# A minibinder at the surface of 7,8-dihydroneopterin aldolase

The target was 7,8-dihydroneopterin aldolase, a folate biosynthesis enzyme, from Gammaproteobacteria. The starting design was a 71-residue helical minibinder. All structures and outcomes here were computed by a prediction model, not measured, and real binding may differ.

Target sequence: MDCVFIEGLEVEAIIGVLDWERTVEQRLLVDLDLGWDNRRPATSGALEDALDYAAVAGVARDCLREGRFHLLETAAEELASVLNERFGVTYRRIVLRKPGAVPGTKSVGVTIVRGGEA

Starting design: SEKKRAAMQLIYDKLVEKYGSDKKPKEELFEVIENFLEQIKVLRGYENDDVYTDEDAIEEALKKVEKYVEN

Modelled complex:
Amino acid sequence: MDCVFIEGLEVEAIIGVLDWERTVEQRLLVDLDLGWDNRRPATSGALEDALDYAAVAGVARDCLREGRFHLLETAAEELASVLNERFGVTYRRIVLRKPGAVPGTKSVGVTIVRGGEA
Amino acid sequence: SEKKRAAMQLIYDKLVEKYGSDKKPKEELFEVIENFLEQIKVLRGYENDDVYTDEDAIEEALKKVEKYVEN
């Protein structure tokens, strides 16, 4: 399946259930893989046929900053919903990582996949 | 590690000097200090303990933790 991707998007956001987590922003790392038929823009040469990954990054950043989510699972699900709504993408693989949350790890996080089949 | 413990203690001591020792529970404050040091370690690509002697990284962690203490 053809995709447009974003790797390593950094977002400062309120995330987590702990009392201190509700008061200070933490850095989230976001990876996105979004289903898109890249043959269309490759053939047409028309910019409007391509998925605007700069706009995608902006929408994703705003969603996570504004959401002040308690759980990564909720944040990922809402982001998946917003990306479908705003860009019409059906296949979405989203990875959200919290670096530093568990000492001795590079990160912990969640992966969700929506609109895809094996 | 000794470097990590020293960096955490340094940040704690600076916070106590500036804000006093009774603004936040000590155990919670060390938890927050560790969180931001480890976050910065990962974000800056450190795979070893060199982050804990990096003055810029320690200052960045201190500034993040100050926002917690100020709230």
């Amino acid at each position: 399946m053809d995709c447009v991707f974003i790797e390593g998007l950094e977002v400062e956001a309120i995330i987590g259930v702990l009392d201190w987590e509700r008061t200070v922003e933490q850095r989230l790392l976001v990876d996105l893989d979004l289903g898109w038929d890249n043959r269309r823009p490759a053939t047409s040469g028309a910019l409007e046929d391509a998925l605007d990954y700069a706009a995608v990054a902006g929408v994703a950043r705003d969603c996570l900053r504004e959401g002040r989510f308690h759980l990564l699972e909720t944040a990922a699900e809402e982001l998946a919903s917003v990306l479908n709504e705003r860009f019409g993408v059906t296949y979405r693989r989203i990875v959200l990582r919290k670096p530093g949350a568990v000492p001795g790890t590079k990160s912990v996080g969640v992966t969700i996949v929506r609109g895809g089949e094996a | 590690s000794e470097k990590k413990r020293a960096a955490m203690q340094l940040i704690y001591d600076k916070l106590v000097e500036k804000y006093g020792s009774d603004k936040k529970p000590k155990e919670e404050l060390f938890e927050v200090i560790e969180n931001f040091l480890e976050q910065i370690k990962v974000l800056r690509g450190y795979e070893n303990d060199d982050v804990y002697t990096d003055e810029d990284a320690i200052e960045e962690a201190l500034k993040k933790v100050e926002k917690y203490v100020e709230n």

The binder's second helix formed most of the interface. Its Glu28, Val32, Asn35 and Phe36 lay against the target's Trp20, while its Glu34, Glu38, Gln39, Val42 and Leu43 covered the target's Arg27, Leu29 and the stretch from Pro99 to Lys106. From the fourth helix, Tyr68 rested on the target's Trp20 and Val24, and Lys64 formed a salt bridge with its Glu12. The terminal Asn71 hydrogen-bonded to the backbone of the target's Thr23.

Each design was compared with its parent, the best design so far. Substitutions were always in the binder and were carried forward only where stated.

## The two contact helices

Changing glutamine 39 to tyrosine, lysine 64 to isoleucine and asparagine 71 to leucine was predicted to make the binder hold the target far less strongly. No reliable pose emerged. Isoleucine and leucine cannot form the side-chain bonds that had reached the target's Glu12 and Thr23, but no single substitution could be blamed.

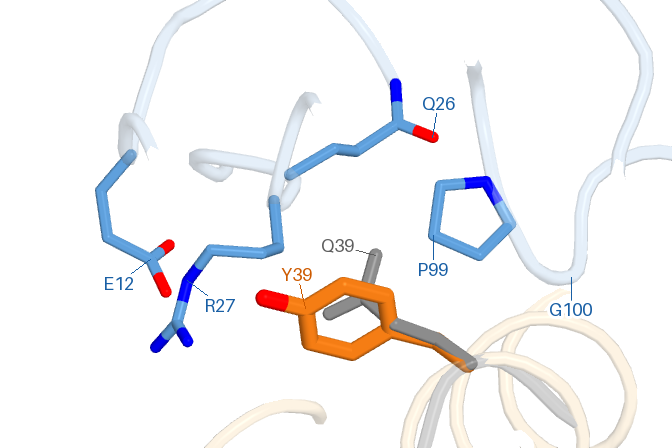
Glutamine 39 to tyrosine, laid onto the parent's pose near target Arg27 and Pro99, with the old side chain gray, the new one orange and target residues blue. Dashes in these pictures mark polar contacts in a single prediction; a bond that most other predictions lack is treated as absent in the text.

With glutamate 31 to tyrosine, asparagine 35 to isoleucine and phenylalanine 36 to tyrosine, the model predicted much looser binding. All three positions had bordered the target's Trp20. The complex could not be placed with confidence, leaving the cause unresolved.

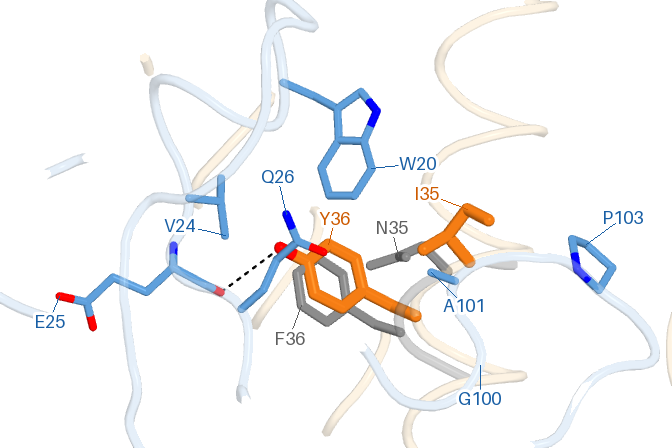
Phenylalanine 36 to tyrosine and asparagine 35 to isoleucine near target Trp20, Val24 and Gln26.

The design combining lysine 4 to leucine, glutamate 28 to leucine and glutamate 38 to aspartate was expected to bind worse. Leu4 lost a marginal contact with the target's Pro103, Leu28 only grazed its Trp20, and Asp38 stayed against its Gly100. Binder Asn35 gained a backbone hydrogen bond, but Glu34 and Asn71 lost their contacts.

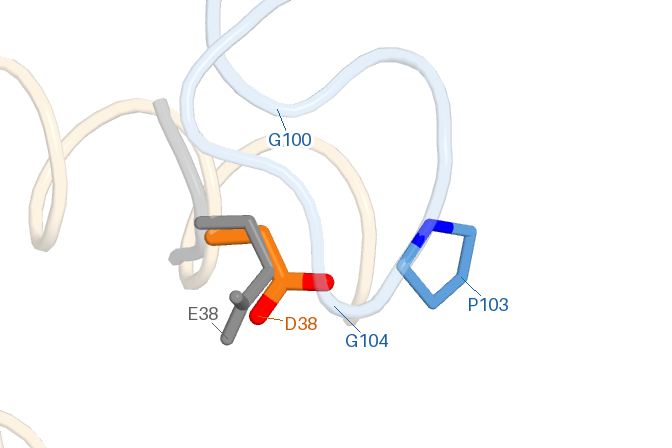
Glutamate 38 to aspartate near target Gly100 and Pro103.

## The second helix between Trp20 and Gly100

Introducing asparagine 35 to glycine decreased predicted affinity. Without a side chain, the position left the target's Trp20 and merely brushed its Gly100, and contacts from binder Glu34, Phe36 and Asn71 also slipped. Lost packing and glycine's poor helix propensity may both have contributed.

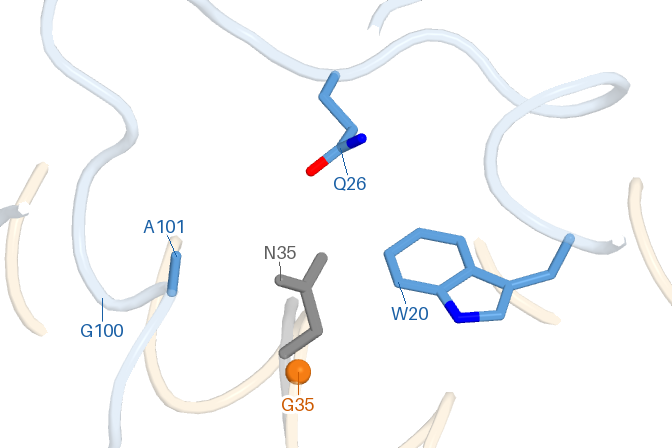
Asparagine 35 to glycine near target Trp20 and Gly100.

In the design with asparagine 35 to aspartate, glutamate 38 to lysine and lysine 67 to glutamate, the modelled interaction was greatly weakened. Charges changed at positions facing the target's Trp20, Gly100 and Val24, respectively. With no dependable pose, contacts could not explain the loss.

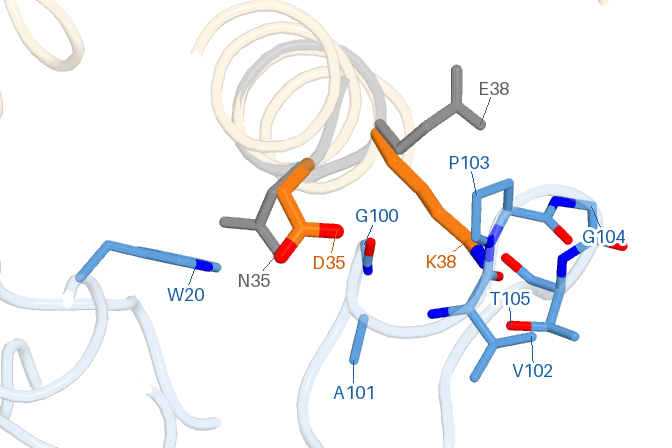
Asparagine 35 to aspartate and glutamate 38 to lysine, laid onto the parent's pose near target Trp20 and Gly100.

Asparagine 35 to arginine improved predicted binding, and this design became the parent. Arginine kept the packing on the target's Trp20, extended it to Ala101, and added a salt bridge with Glu21 and a hydrogen bond to Gln26. Its reach and positive tip apparently outweighed the like charge of the target's nearby Lys98 and the loss of binder Gln39's contact with Pro99.

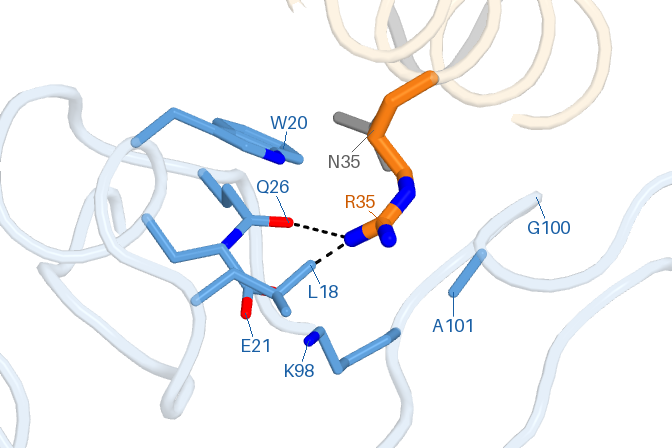
Asparagine 35 to arginine among target Trp20, Glu21, Gln26 and Lys98.

After arginine 35 to glutamate, valine 42 to tryptophan and leucine 43 to phenylalanine, the binder was expected to bind far less strongly. Glu35 kept only the contact with the target's Trp20, and its charge was unsuited to the target's Glu21. Trp42 reached the target's Leu29 and Lys106 backbone, while Phe43 traded Leu29 for the target's Glu10. These and other new contacts evidently did not compensate.

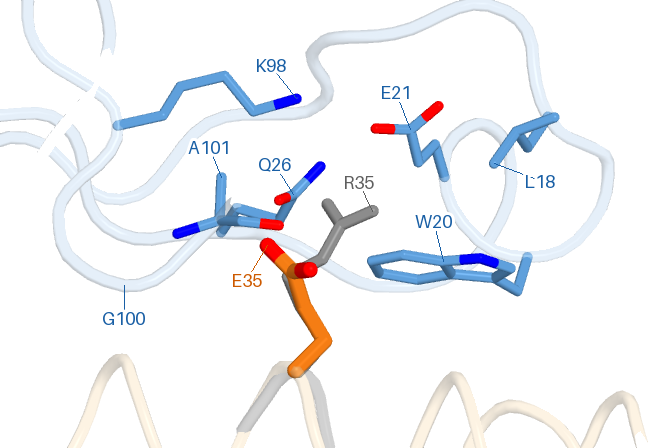
Arginine 35 to glutamate near target Trp20, Glu21 and Gln26.

Combining arginine 35 to phenylalanine, phenylalanine 36 to tyrosine and lysine 64 to phenylalanine gave much looser modelled binding. Phe35 and Phe64 packed against the target but could not pair with its Glu21 and Glu12. Tyr36 exchanged packing on the target's Trp20 and Val24 for a hydrogen bond to its Glu25 backbone. Aromatic contact seemed a poor replacement for the salt bridges, though the effects were not separated.

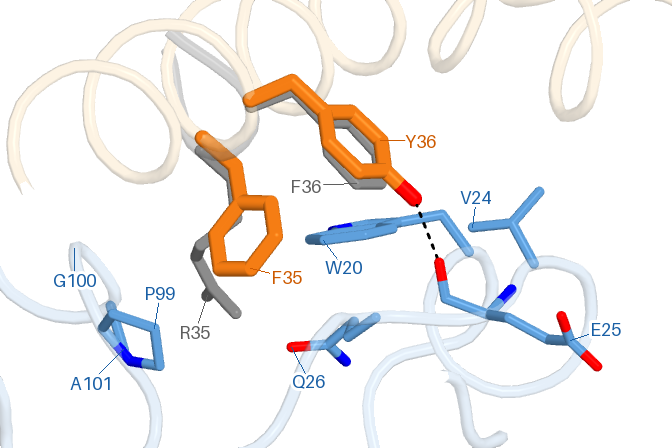
Arginine 35 to phenylalanine and phenylalanine 36 to tyrosine near target Trp20, Val24 and Glu25.

## The binder's terminus and loop

The asparagine 71 to glutamine design was predicted to bind about as well as the parent. The longer amide lost the hydrogen bond to the target's Thr23 backbone, suggesting that this bond contributed little.

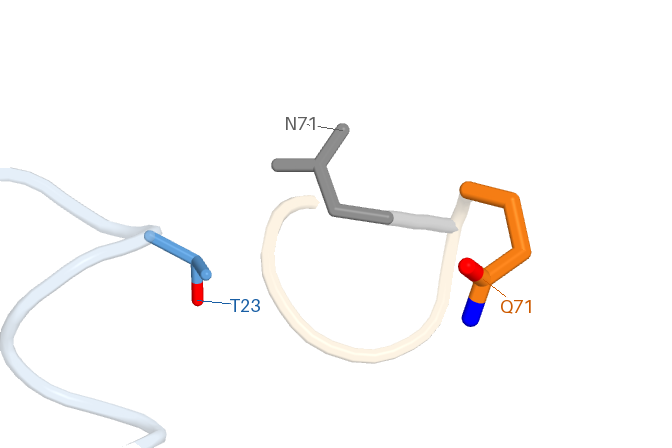
Asparagine 71 to glutamine beside target Thr23.

Introducing aspartate 22 to asparagine left computed affinity essentially unchanged. This binder loop position had no lasting contact with the target, with or without its charge.

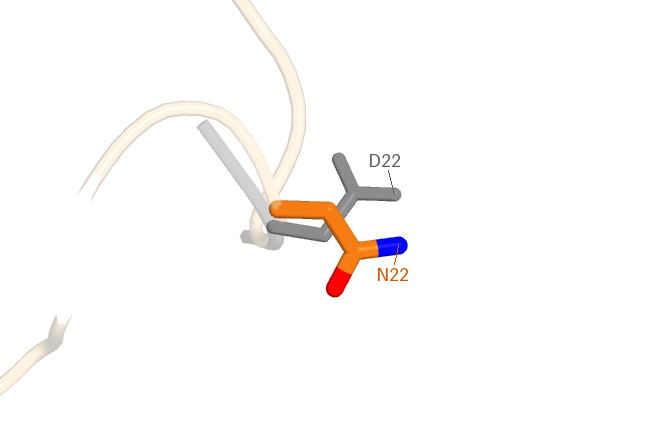
Aspartate 22 to asparagine, with no target residue close enough to be drawn.

## The Trp20 face and the Gly100 loop

In the arginine 35 to threonine design, the predicted interaction was weakened. Threonine still touched the target's Trp20 but no longer reached Glu21, Gln26 or Ala101, although binder Gln39 regained the target's Pro99. As with the original asparagine, contact with Trp20 alone appeared unable to match arginine.

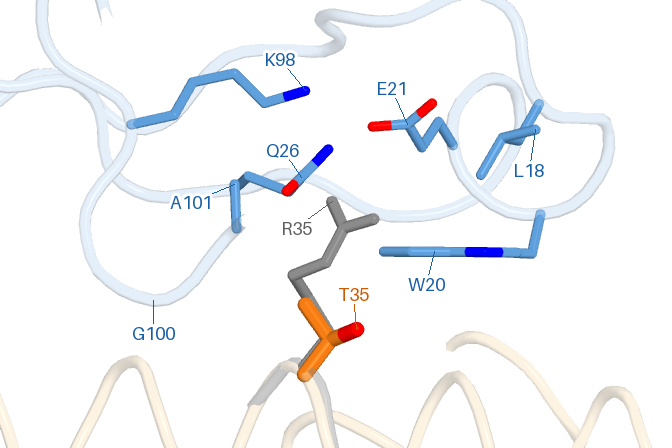
Arginine 35 to threonine near target Trp20, Glu21 and Gln26.

Together, phenylalanine 36 to arginine, tyrosine 68 to arginine and asparagine 71 to aspartate sharply weakened modelled binding. No credible pose was found. Charged groups had replaced both aromatic rings on the target's Trp20, plausibly disrupting a nonpolar patch.

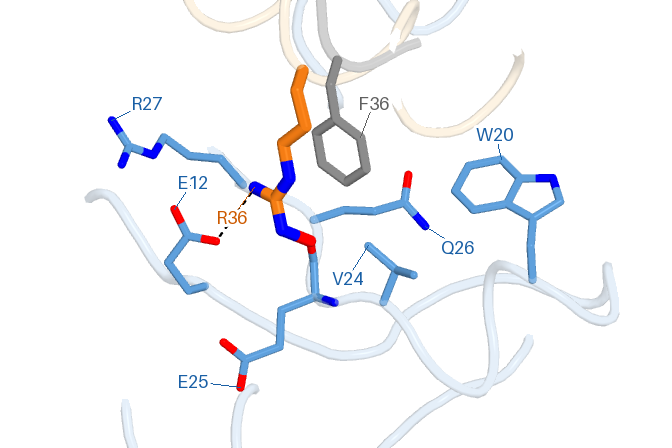
Phenylalanine 36 to arginine near target Trp20 and Val24.

With glutamate 38 changed to serine, the binder was predicted to bind more strongly, and it became the parent. Serine retained packing on the target's Gly100 and added a hydrogen bond to its backbone. A short hydroxyl side chain probably suited this close approach to the loop. Binder Gln39 also gained a bond to the target's Arg27 backbone, while Glu28 lost its packing and Asn71 its hydrogen bond.

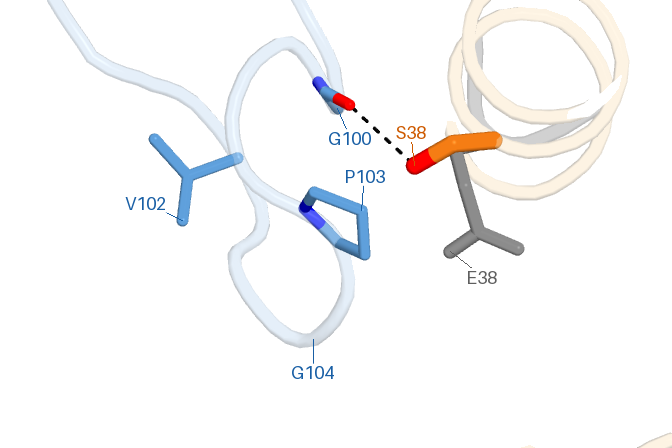
Glutamate 38 to serine near target Gly100 and Pro103.

For leucine 43 to glutamate, tyrosine 68 to methionine and asparagine 71 to alanine, the prediction was much looser binding. Glu43 formed a salt bridge with the target's Arg27 but gave up its Leu29 and Pro99. Met68 and Ala71 kept their predecessors' partners. Binder Lys64 lost its bonds to the target's Glu12 and Glu25, and Ser38 lost its packing, so the disruption spread beyond the substituted sites.

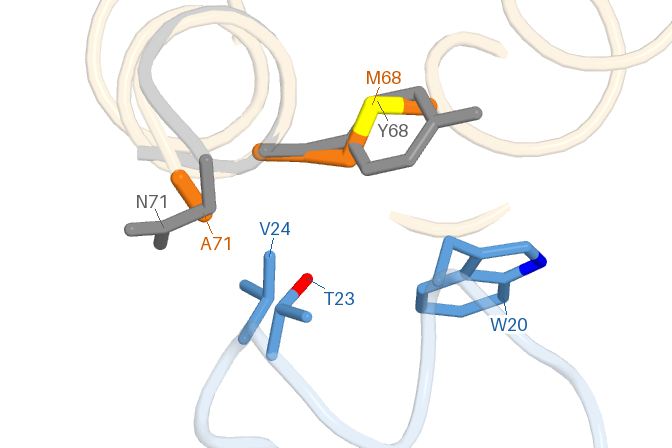
Tyrosine 68 to methionine and asparagine 71 to alanine near target Trp20, Thr23 and Val24.

## The interface edges and the third and fourth helices

The design with glutamate 28 to threonine, valine 42 to alanine and asparagine 71 to glutamine was expected to bind better and became the parent. Thr28 settled against the target's Trp20, which glutamate had only skimmed. Ala42 kept the contacts with the target's Pro99 and Lys106, and Gln71 stayed on its Thr23, while binder Glu34 left Pro103. The smaller side chains may have allowed a closer fit, but neither was tested alone.

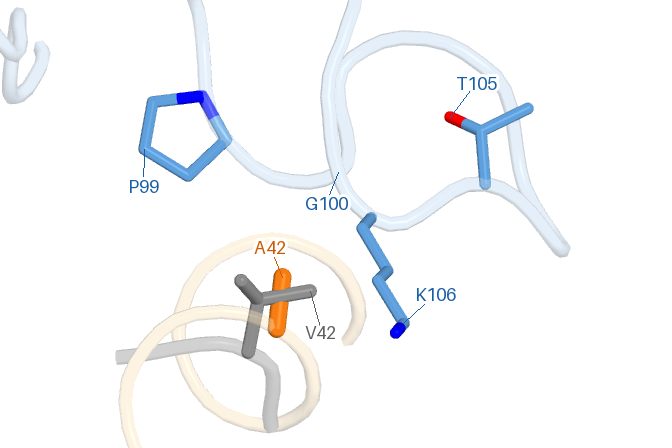
Valine 42 to alanine near target Pro99 and Lys106.

Introducing threonine 53 to glutamate left predicted affinity about the same. Neither residue at this third-helix position made steady contact with the target.

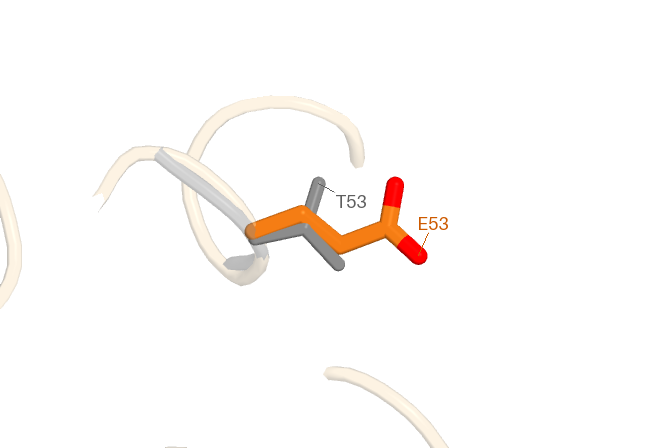
Threonine 53 to glutamate, with no target residue close enough to be drawn.

In the lysine 64 to alanine design, the modelled interaction was severely weakened, and no convincing pose remained. Alanine removed a like charge near the target's Arg27, but also the salt bridge with its Glu12. That bridge probably anchored the fourth helix, consistent with the losses in the designs carrying isoleucine or phenylalanine here.

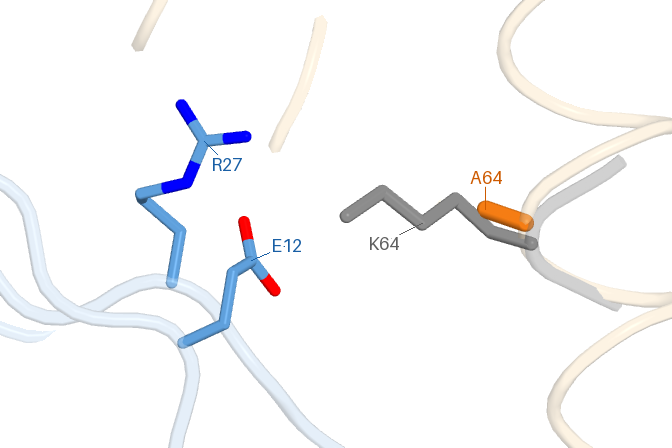
Lysine 64 to alanine, laid onto the parent's pose near target Glu12 and Arg27.

## The complex as a whole

The best design carried Thr28, Arg35, Ser38, Ala42 and Gln71 and was predicted to bind far better than the starting design. Its confidently modelled interface also included a hydrogen bond from binder Glu31 to the target's Trp20 and a salt bridge from binder Glu47 to the target's Lys106.

Final design: SEKKRAAMQLIYDKLVEKYGSDKKPKETLFEVIERFLSQIKALRGYENDDVYTDEDAIEEALKKVEKYVEQ

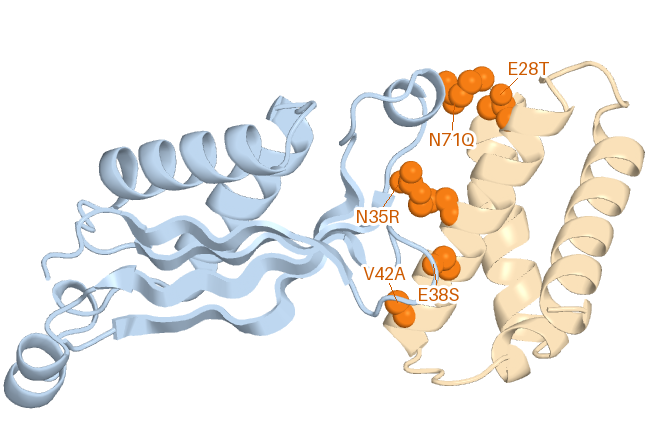
The final complex, with the target pale blue, the binder pale orange and side chains differing from the start as orange spheres.

## What the target favored

The predictions favored long, positive side chains at two binder positions: Arg35, reaching the target's Glu21 and Gln26, and Lys64, pairing with its Glu12. They also favored a small hydroxyl at position 38, beside the target's Gly100 backbone. Single substitutions supported each of these preferences.

Evidence from combined substitutions favored keeping binder Phe36 and Tyr68 on the target's Trp20 and Val24, and binder Leu43 on its Leu29 and Pro99, with compact residues at binder positions 28 and 42. Binder positions 22, 53 and 71 tolerated the single changes tried.

The predictions argued against glycine or threonine at binder position 35 and against removing the charge at position 64. Less directly, they disfavored acids at position 35, charges on the nonpolar contacts, and aromatic bulk in place of salt bridges.